# Fitting a minibinder to a strand and helix of lipoate–protein ligase

How does a binder grip a surface where oily side chains sit among charged ones? Burying nonpolar groups usually pays, but taking water away from a charge is costly unless a partner replaces it. A site on lipoate–protein ligase from the TACK group posed this problem for a 91-residue minibinder. All structures and binding outcomes here were computed, not measured.

The target: MIGSVDVVQSGSALYKAKKGLIKIKLEVDEGRIKDLRIEGDFFFYPEDRLWDLEKNLVGCKVEVEELTQRIAEFYKSNDISSPGVKPEDFAKAIILAAKSVAV

The starting binder: GPLTYLIRIPITSEYGDPTFKWARINPNAPDALEKLRELVASIPLENIKALRSFFIYAPGASKEVEVPAGTTEDEVFDLLLAAIEELKAQQ

Predicted structure:
């Protein structure tokens, strides 16, 4: 019954990093990020690059290795500092949100 | 994506480290006030008492808001709402 309909899937998750809490709201279309909102309690500098991270990941496959690599490249290119939170933490949070997608 | 504002609130973590609470609000959504109230309610009282400023980022603009000493949770909500309305008027 479910699964024969082409519907954008939405999910959310809370993920605890070493020194932060990451909250993800995610919309997925055909296995790719359509919309991503990153909230939570964490240090992230430069502060306005959080918007850019969200935009950078639109269109990315929802796969932990590809997400981690894409976020790590973003970190390097933008000199991101986020003590206690790593690229893999965001990637795992996104995967967790994708697993919570409502059917 | 959707027109949302990004709110950055300085807080102290449960381990005593300075950090930020990051939140989003769609200022035109029908539940915007409810979401804003929830955000403020999520801030521990000790962090409300210590709060002296916060930032709101809107598309193409940003605003730092001062929080006077003695500001209550309800007054922080009012400051956030006023700043959001000011940013909306500029767009």
């Amino acid at each position: 019954m479910i699964g024969s309909v082409d519907v954008v899937q939405s999910g959310s998750a809370l993920y605890k990093a070493k020194k932060g809490l990451i909250k993800i709201k995610l919309e997925v279309d055909e296995g790719r990020i359509k919309d991503l909102r990153i909230e939570g309690d964490f240090f992230f500098y430069p502060e306005d690059r959080l918007w850019d991270l969200e935009k950078n990941l639109v269109g990315c496959k929802v796969e932990v290795e590809e997400l981690t690599q894409r976020i790590a490249e973003f970190y390097k290119s933008n000199d991101i500092s986020s003590p206690g939170v790593k690229p893999e933490d965001f990637a795992k949070a996104i995967i967790l949100a994708a697993k919570s997608v409502a059917v | 994506g959707p027109l949302t504002y990004l709110i950055r609130i300085p807080i102290t973590s449960e381990y005593g480290d300075p950090t930020f609470k990051w939140a989003r609000i769609n200022p035109n959504a029908p539940d915007a006030l409810e979401k804003l109230r929830e955000l403020v309610a999520s801030i521990p009282l000790e962090n409300i008492k210590a709060l002296r400023s916060f930032f709101i980022y809107a598309p193409g603009a940003s605003k730092e808001v001062e929080v006077p000493a003695g500001t209550t949770e309800d007054e922080v909500f009012d400051l956030l709402l006023a700043a959001i309305e000011e940013l909306k008027a500029q767009q």

Each variant was made from, and compared with, the best design so far, called the template.

## The binder's first two strands

In this binder, I11T with R24A reduced predicted binding. The substitutions lay in the first and second strands, respectively. Neither the starting design nor the variant could be placed reliably on the target, so contacts offered no explanation.

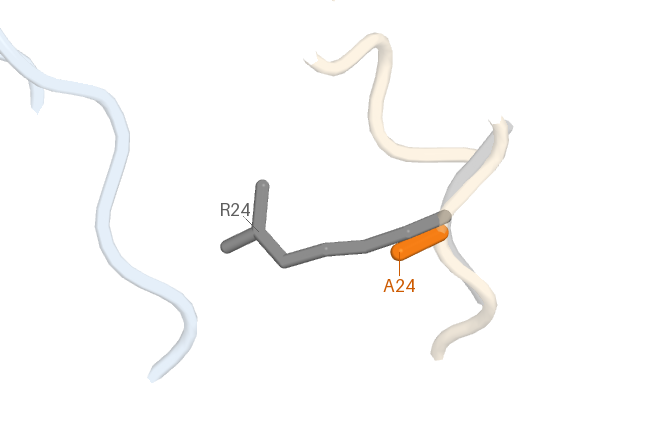
R24A, with the old binder laid onto the new pose, the old side chain gray and the new one orange; target residues, blue in other close-ups, are too distant to appear. Here and below, any dashes link polar atoms that lie close in one sampled model; the text goes by what most predictions agree on, which may be fewer bonds.

For T19V, in the second strand, the prediction was weaker binding than the template's. Valine replaced a hydroxyl with a methyl group, but the binding geometry remained too uncertain to interpret.

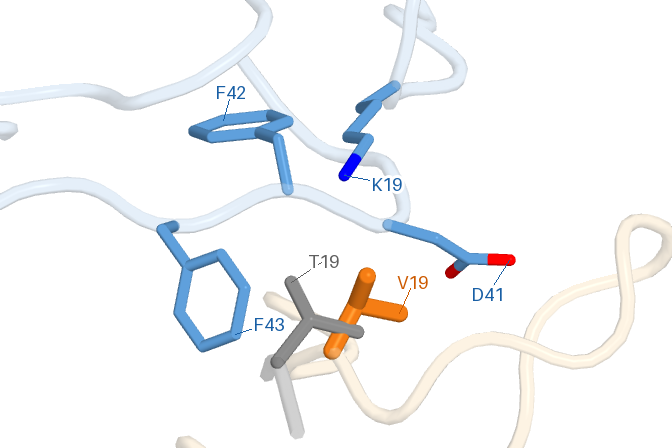
T19V beside target K19, D41, F42 and F43.

With I11K and R24A, the binder was expected to hold the target less strongly. The pair moved a positive charge from the second strand to the first, again without a dependable model of the complex.

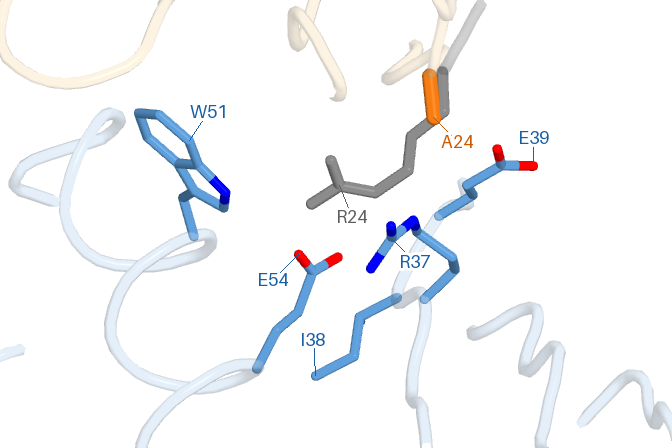
R24A near target R37, I38, E39, W51 and E54.

Predicted affinity for the S13D and T19I variant rose sharply, and the binder took up a well-defined position. Its first-strand D13 formed a salt bridge with target K19, a loop residue, while its I19 rested against target K19, D41 and F42. Charge pairing and a larger nonpolar side chain may both have helped, though their shares could not be separated. This became the template.

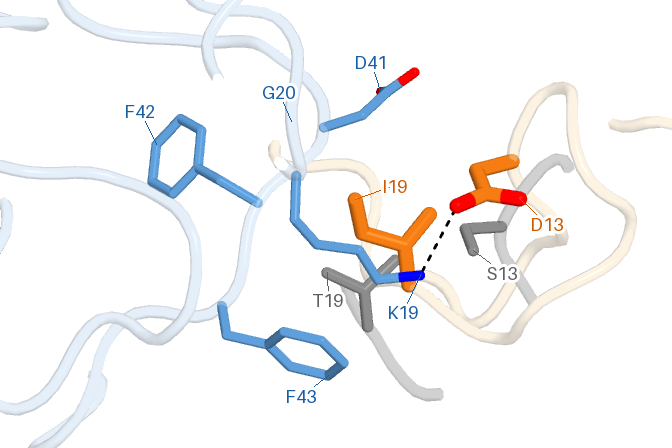
T19I and S13D with target K19, G20, D41, F42 and F43.

## The strand pairing and the neighboring loop

My read of the prediction for I19T with W22N was a probable large loss of affinity. Binder T19 exchanged packing for hydrogen bonds to the backbone of target F42 and F43. Further along the second strand, N22 kept tryptophan's hydrogen bonds but no longer lay against target E47. Small polar groups seemed poor replacements for nonpolar bulk, although either substitution could have dominated.

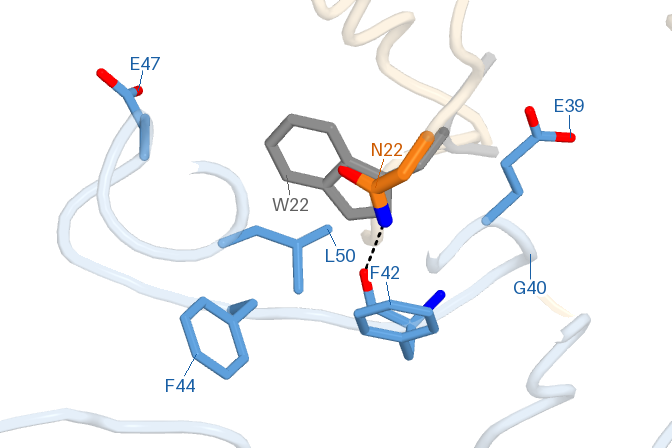
W22N among target E39, G40, F42, F44, E47 and L50.

Together, D13L and E14R greatly reduced modelled binding. In the template, D13 had paired with target K19, and the loop residue E14 with target K16. Removing one negative charge and reversing the other plausibly spoiled the match to these lysines, and the binder's placement became uncertain.

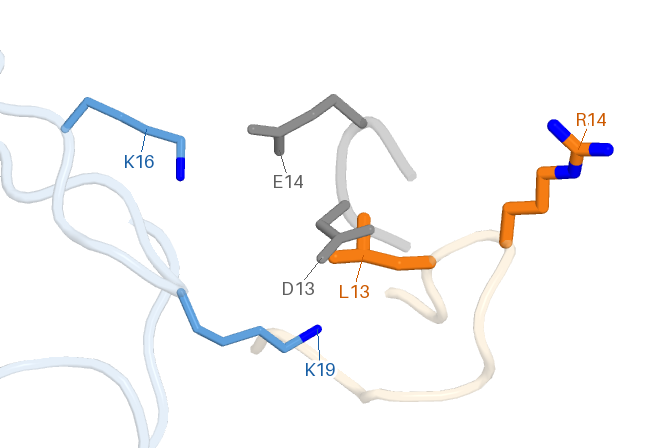
D13L and E14R near target K16 and K19, with the variant laid onto the template's pose.

For F20L with R24M, the computed verdict was much weaker binding. Binder F20 had shared a backbone hydrogen bond with target F42 and leaned on F43. Binder R24 had formed a salt bridge with target E54, despite lying near the target's positive R37. Losing the ring, the charge or both could explain why the variant had no reliable docking position.

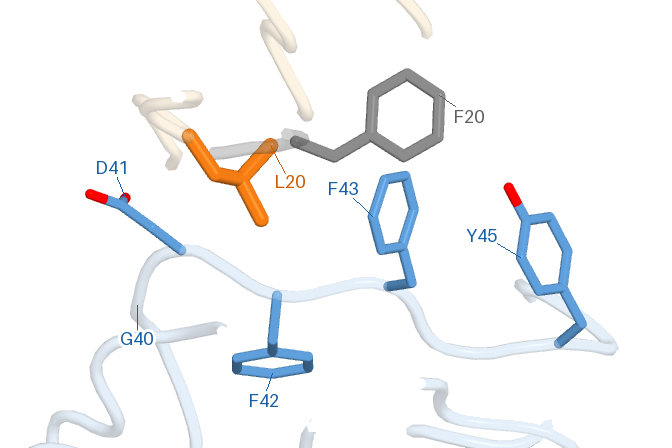
F20L near target G40, D41, F42, F43 and Y45, with the variant laid onto the template's pose.

## Facing the target helix

Given W22F and F55R, the binder was predicted to bind far more strongly. Its F22 kept the backbone hydrogen bond to target G40, gave up the one to F42, and added F44 to its packing against target F42, E47 and L50. The smaller, wholly nonpolar ring may have fitted this patch better.

Binder position 55, in the third strand, made no lasting target contact before or after. Elsewhere, binder Y15 and D17 engaged target K19, and binder K21 met target D41. The contacts pointed toward W22F without isolating it, and both substitutions were carried forward.

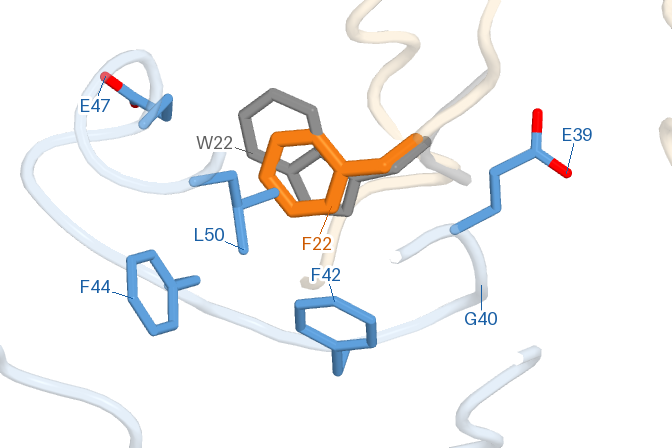
W22F among target E39, G40, F42, F44, E47 and L50.

Predicted affinity for the R8V variant went up. In the binder's first strand, V8 still touched target E47, while the salt bridge to that glutamate passed from binder R8 to R55. The shorter side chain probably made room for the other arginine and eased the crowding of positive charges. V8 joined the template.

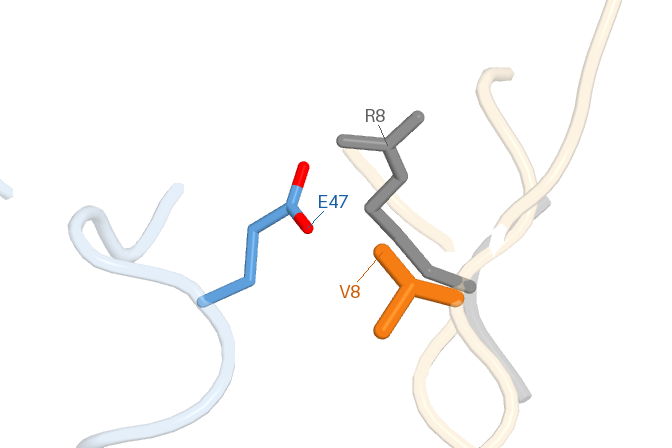
R8V beside target E47.

## The binder's N-terminus

I read the prediction for G1W as probably no real difference in affinity. Glycine had only grazed target D35 and R37. Tryptophan spread over target K25, L26, E27, D35, L36 and R37, with hydrogen bonds to E27 and D35. The added contact brought no clear benefit, perhaps because pinning down a loose chain end has its own cost. The template kept G1.

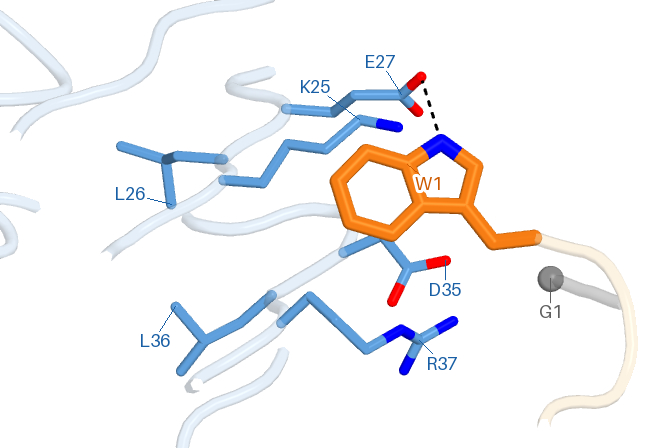
G1W with target K25, L26, E27, D35, L36 and R37.

## Across the binder's sheet

In this binder, F22M left predicted binding about the same. Methionine retained the backbone bond to target G40 and the packing against F42, E47 and L50, though it missed target F44. A flexible nonpolar chain could apparently stand in for the ring. F22 stayed in the template.

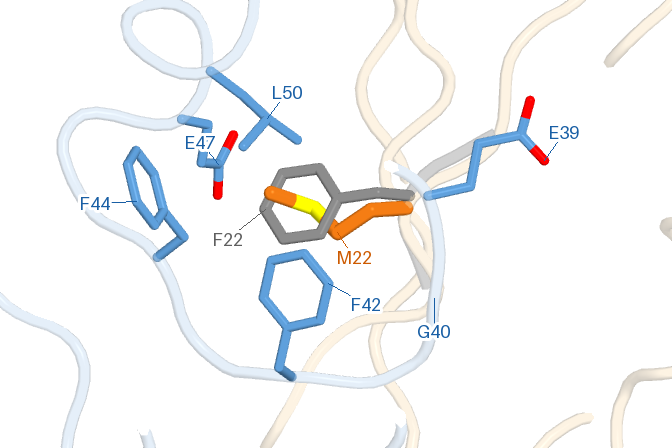
F22M among target E39, G40, F42, F44, E47 and L50.

For E14A with F22Q, the prediction was binding far below the template's. Binder A14 lost the salt bridge to target K16. Binder Q22 gained a hydrogen bond to the backbone of target F42 but stopped packing against F44 and E47. The missing charge pair and a polar amide in an oily patch were both plausible causes.

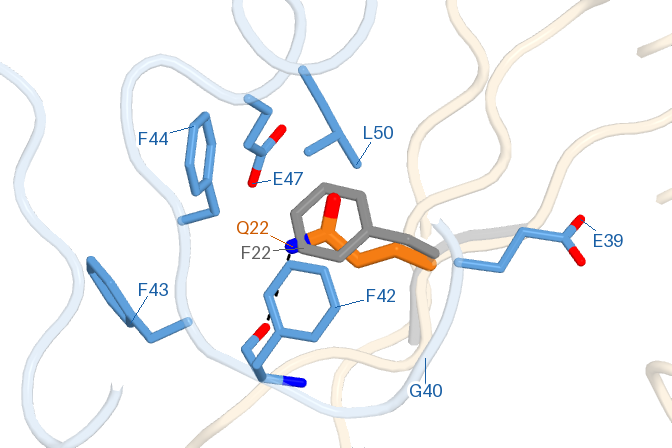
F22Q among target E39, G40, F42, F43, F44, E47 and L50.

With I11V and R55M, the binder was expected to bind less strongly. Its shortened residue 11 scarcely reached target D41, which isoleucine had lain against, and its neutral M55 only brushed target E47, where arginine had made a salt bridge. Either loss could have mattered.

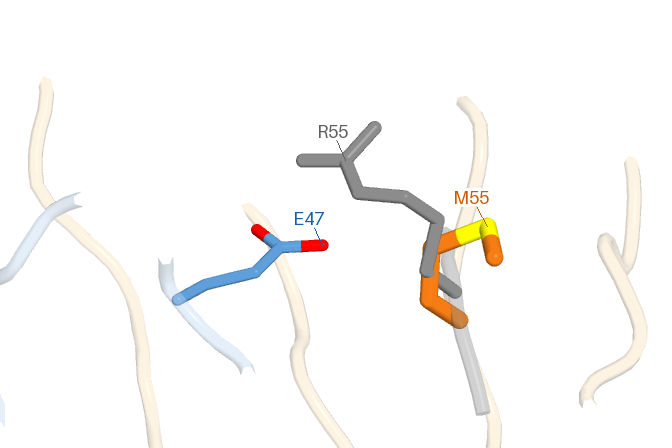
R55M beside target E47.

Computed affinity for the V8R and R24Y variant fell steeply. Binder R8 took the salt bridge with target E47 back from binder R55, undoing the earlier favorable exchange. Binder Y24 still lay against target R37 and E39 but offered E54 a neutral hydrogen bond in place of a salt bridge, which may have added to the cost.

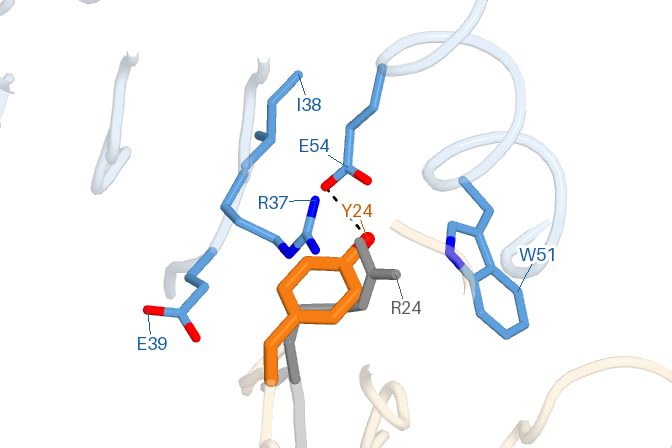
R24Y near target R37, I38, E39, W51 and E54.

My read on F22K with Y57K was a probable loss of modelled affinity. Binder K22 kept its backbone bond but, of its packing partners, retained only target F42. In the third strand, K57 preserved tyrosine's packing against target E47, D48 and W51 and made salt bridges to both acids. These apparently did not make up for placing a charge in the nonpolar patch, though neither substitution was tested alone.

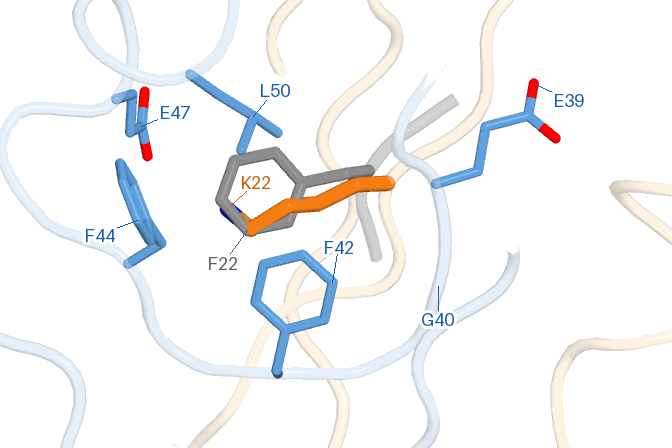
F22K among target E39, G40, F42, F44, E47 and L50.

On its own, I11F reduced predicted binding. The ring contacted target D41 as isoleucine had, but binder E14, Y15 and I19 lost contacts with target K16, K19 and F43, respectively. The extra bulk may have displaced the neighboring loop, outweighing new packing elsewhere against target E39 and W51.

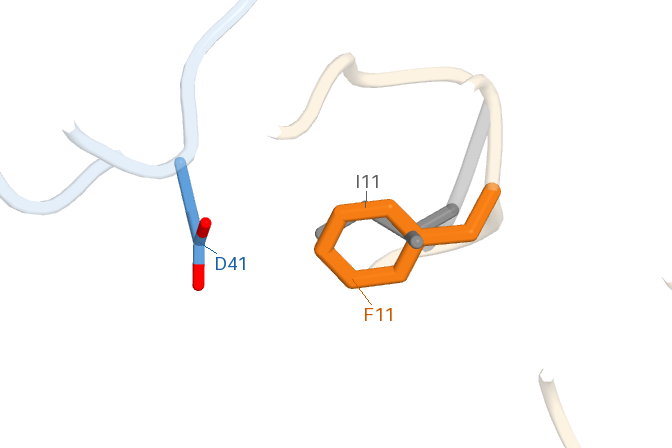
I11F beside target D41.

## The whole interface

The best design carried R8V, S13D, T19I, W22F and F55R. It had a confidently modelled interface and was predicted to bind far better than the start.

Its sequence: GPLTYLIVIPITDEYGDPIFKFARINPNAPDALEKLRELVASIPLENIKALRSFRIYAPGASKEVEVPAGTTEDEVFDLLLAAIEELKAQQ

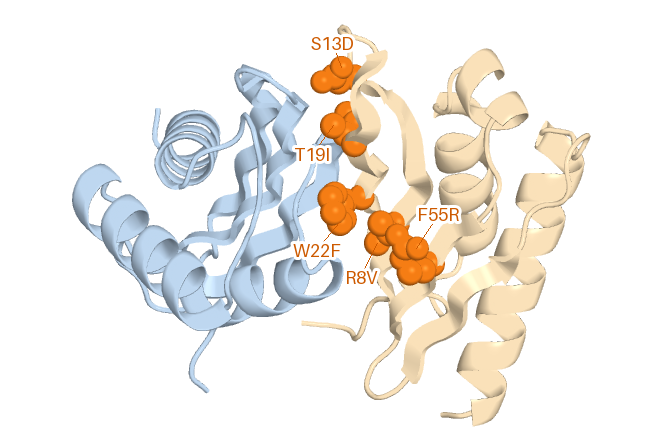
The final complex, with the target pale blue, the binder pale orange and side chains that differ from the start as orange spheres.

The predictions favored a binder strand whose residues 20 and 22 paired, backbone to backbone, with target F42 and G40. Along it they favored substantial nonpolar side chains: isoleucine at 19, phenylalanine at 20, and phenylalanine or methionine at 22. Around that center, they preferred complementary charges, with binder D13 and E14 facing target K19 and K16, and binder R24 and R55 facing target E54 and E47. Many of these preferences rested on paired substitutions, so their individual weights remained uncertain.

In the binder's first strand, a compact valine suited position 8 and isoleucine suited position 11. The predictions argued against a competing arginine at 8, a bulky ring at 11, polar or charged side chains at 22, and giving up the acids that met the target's lysines.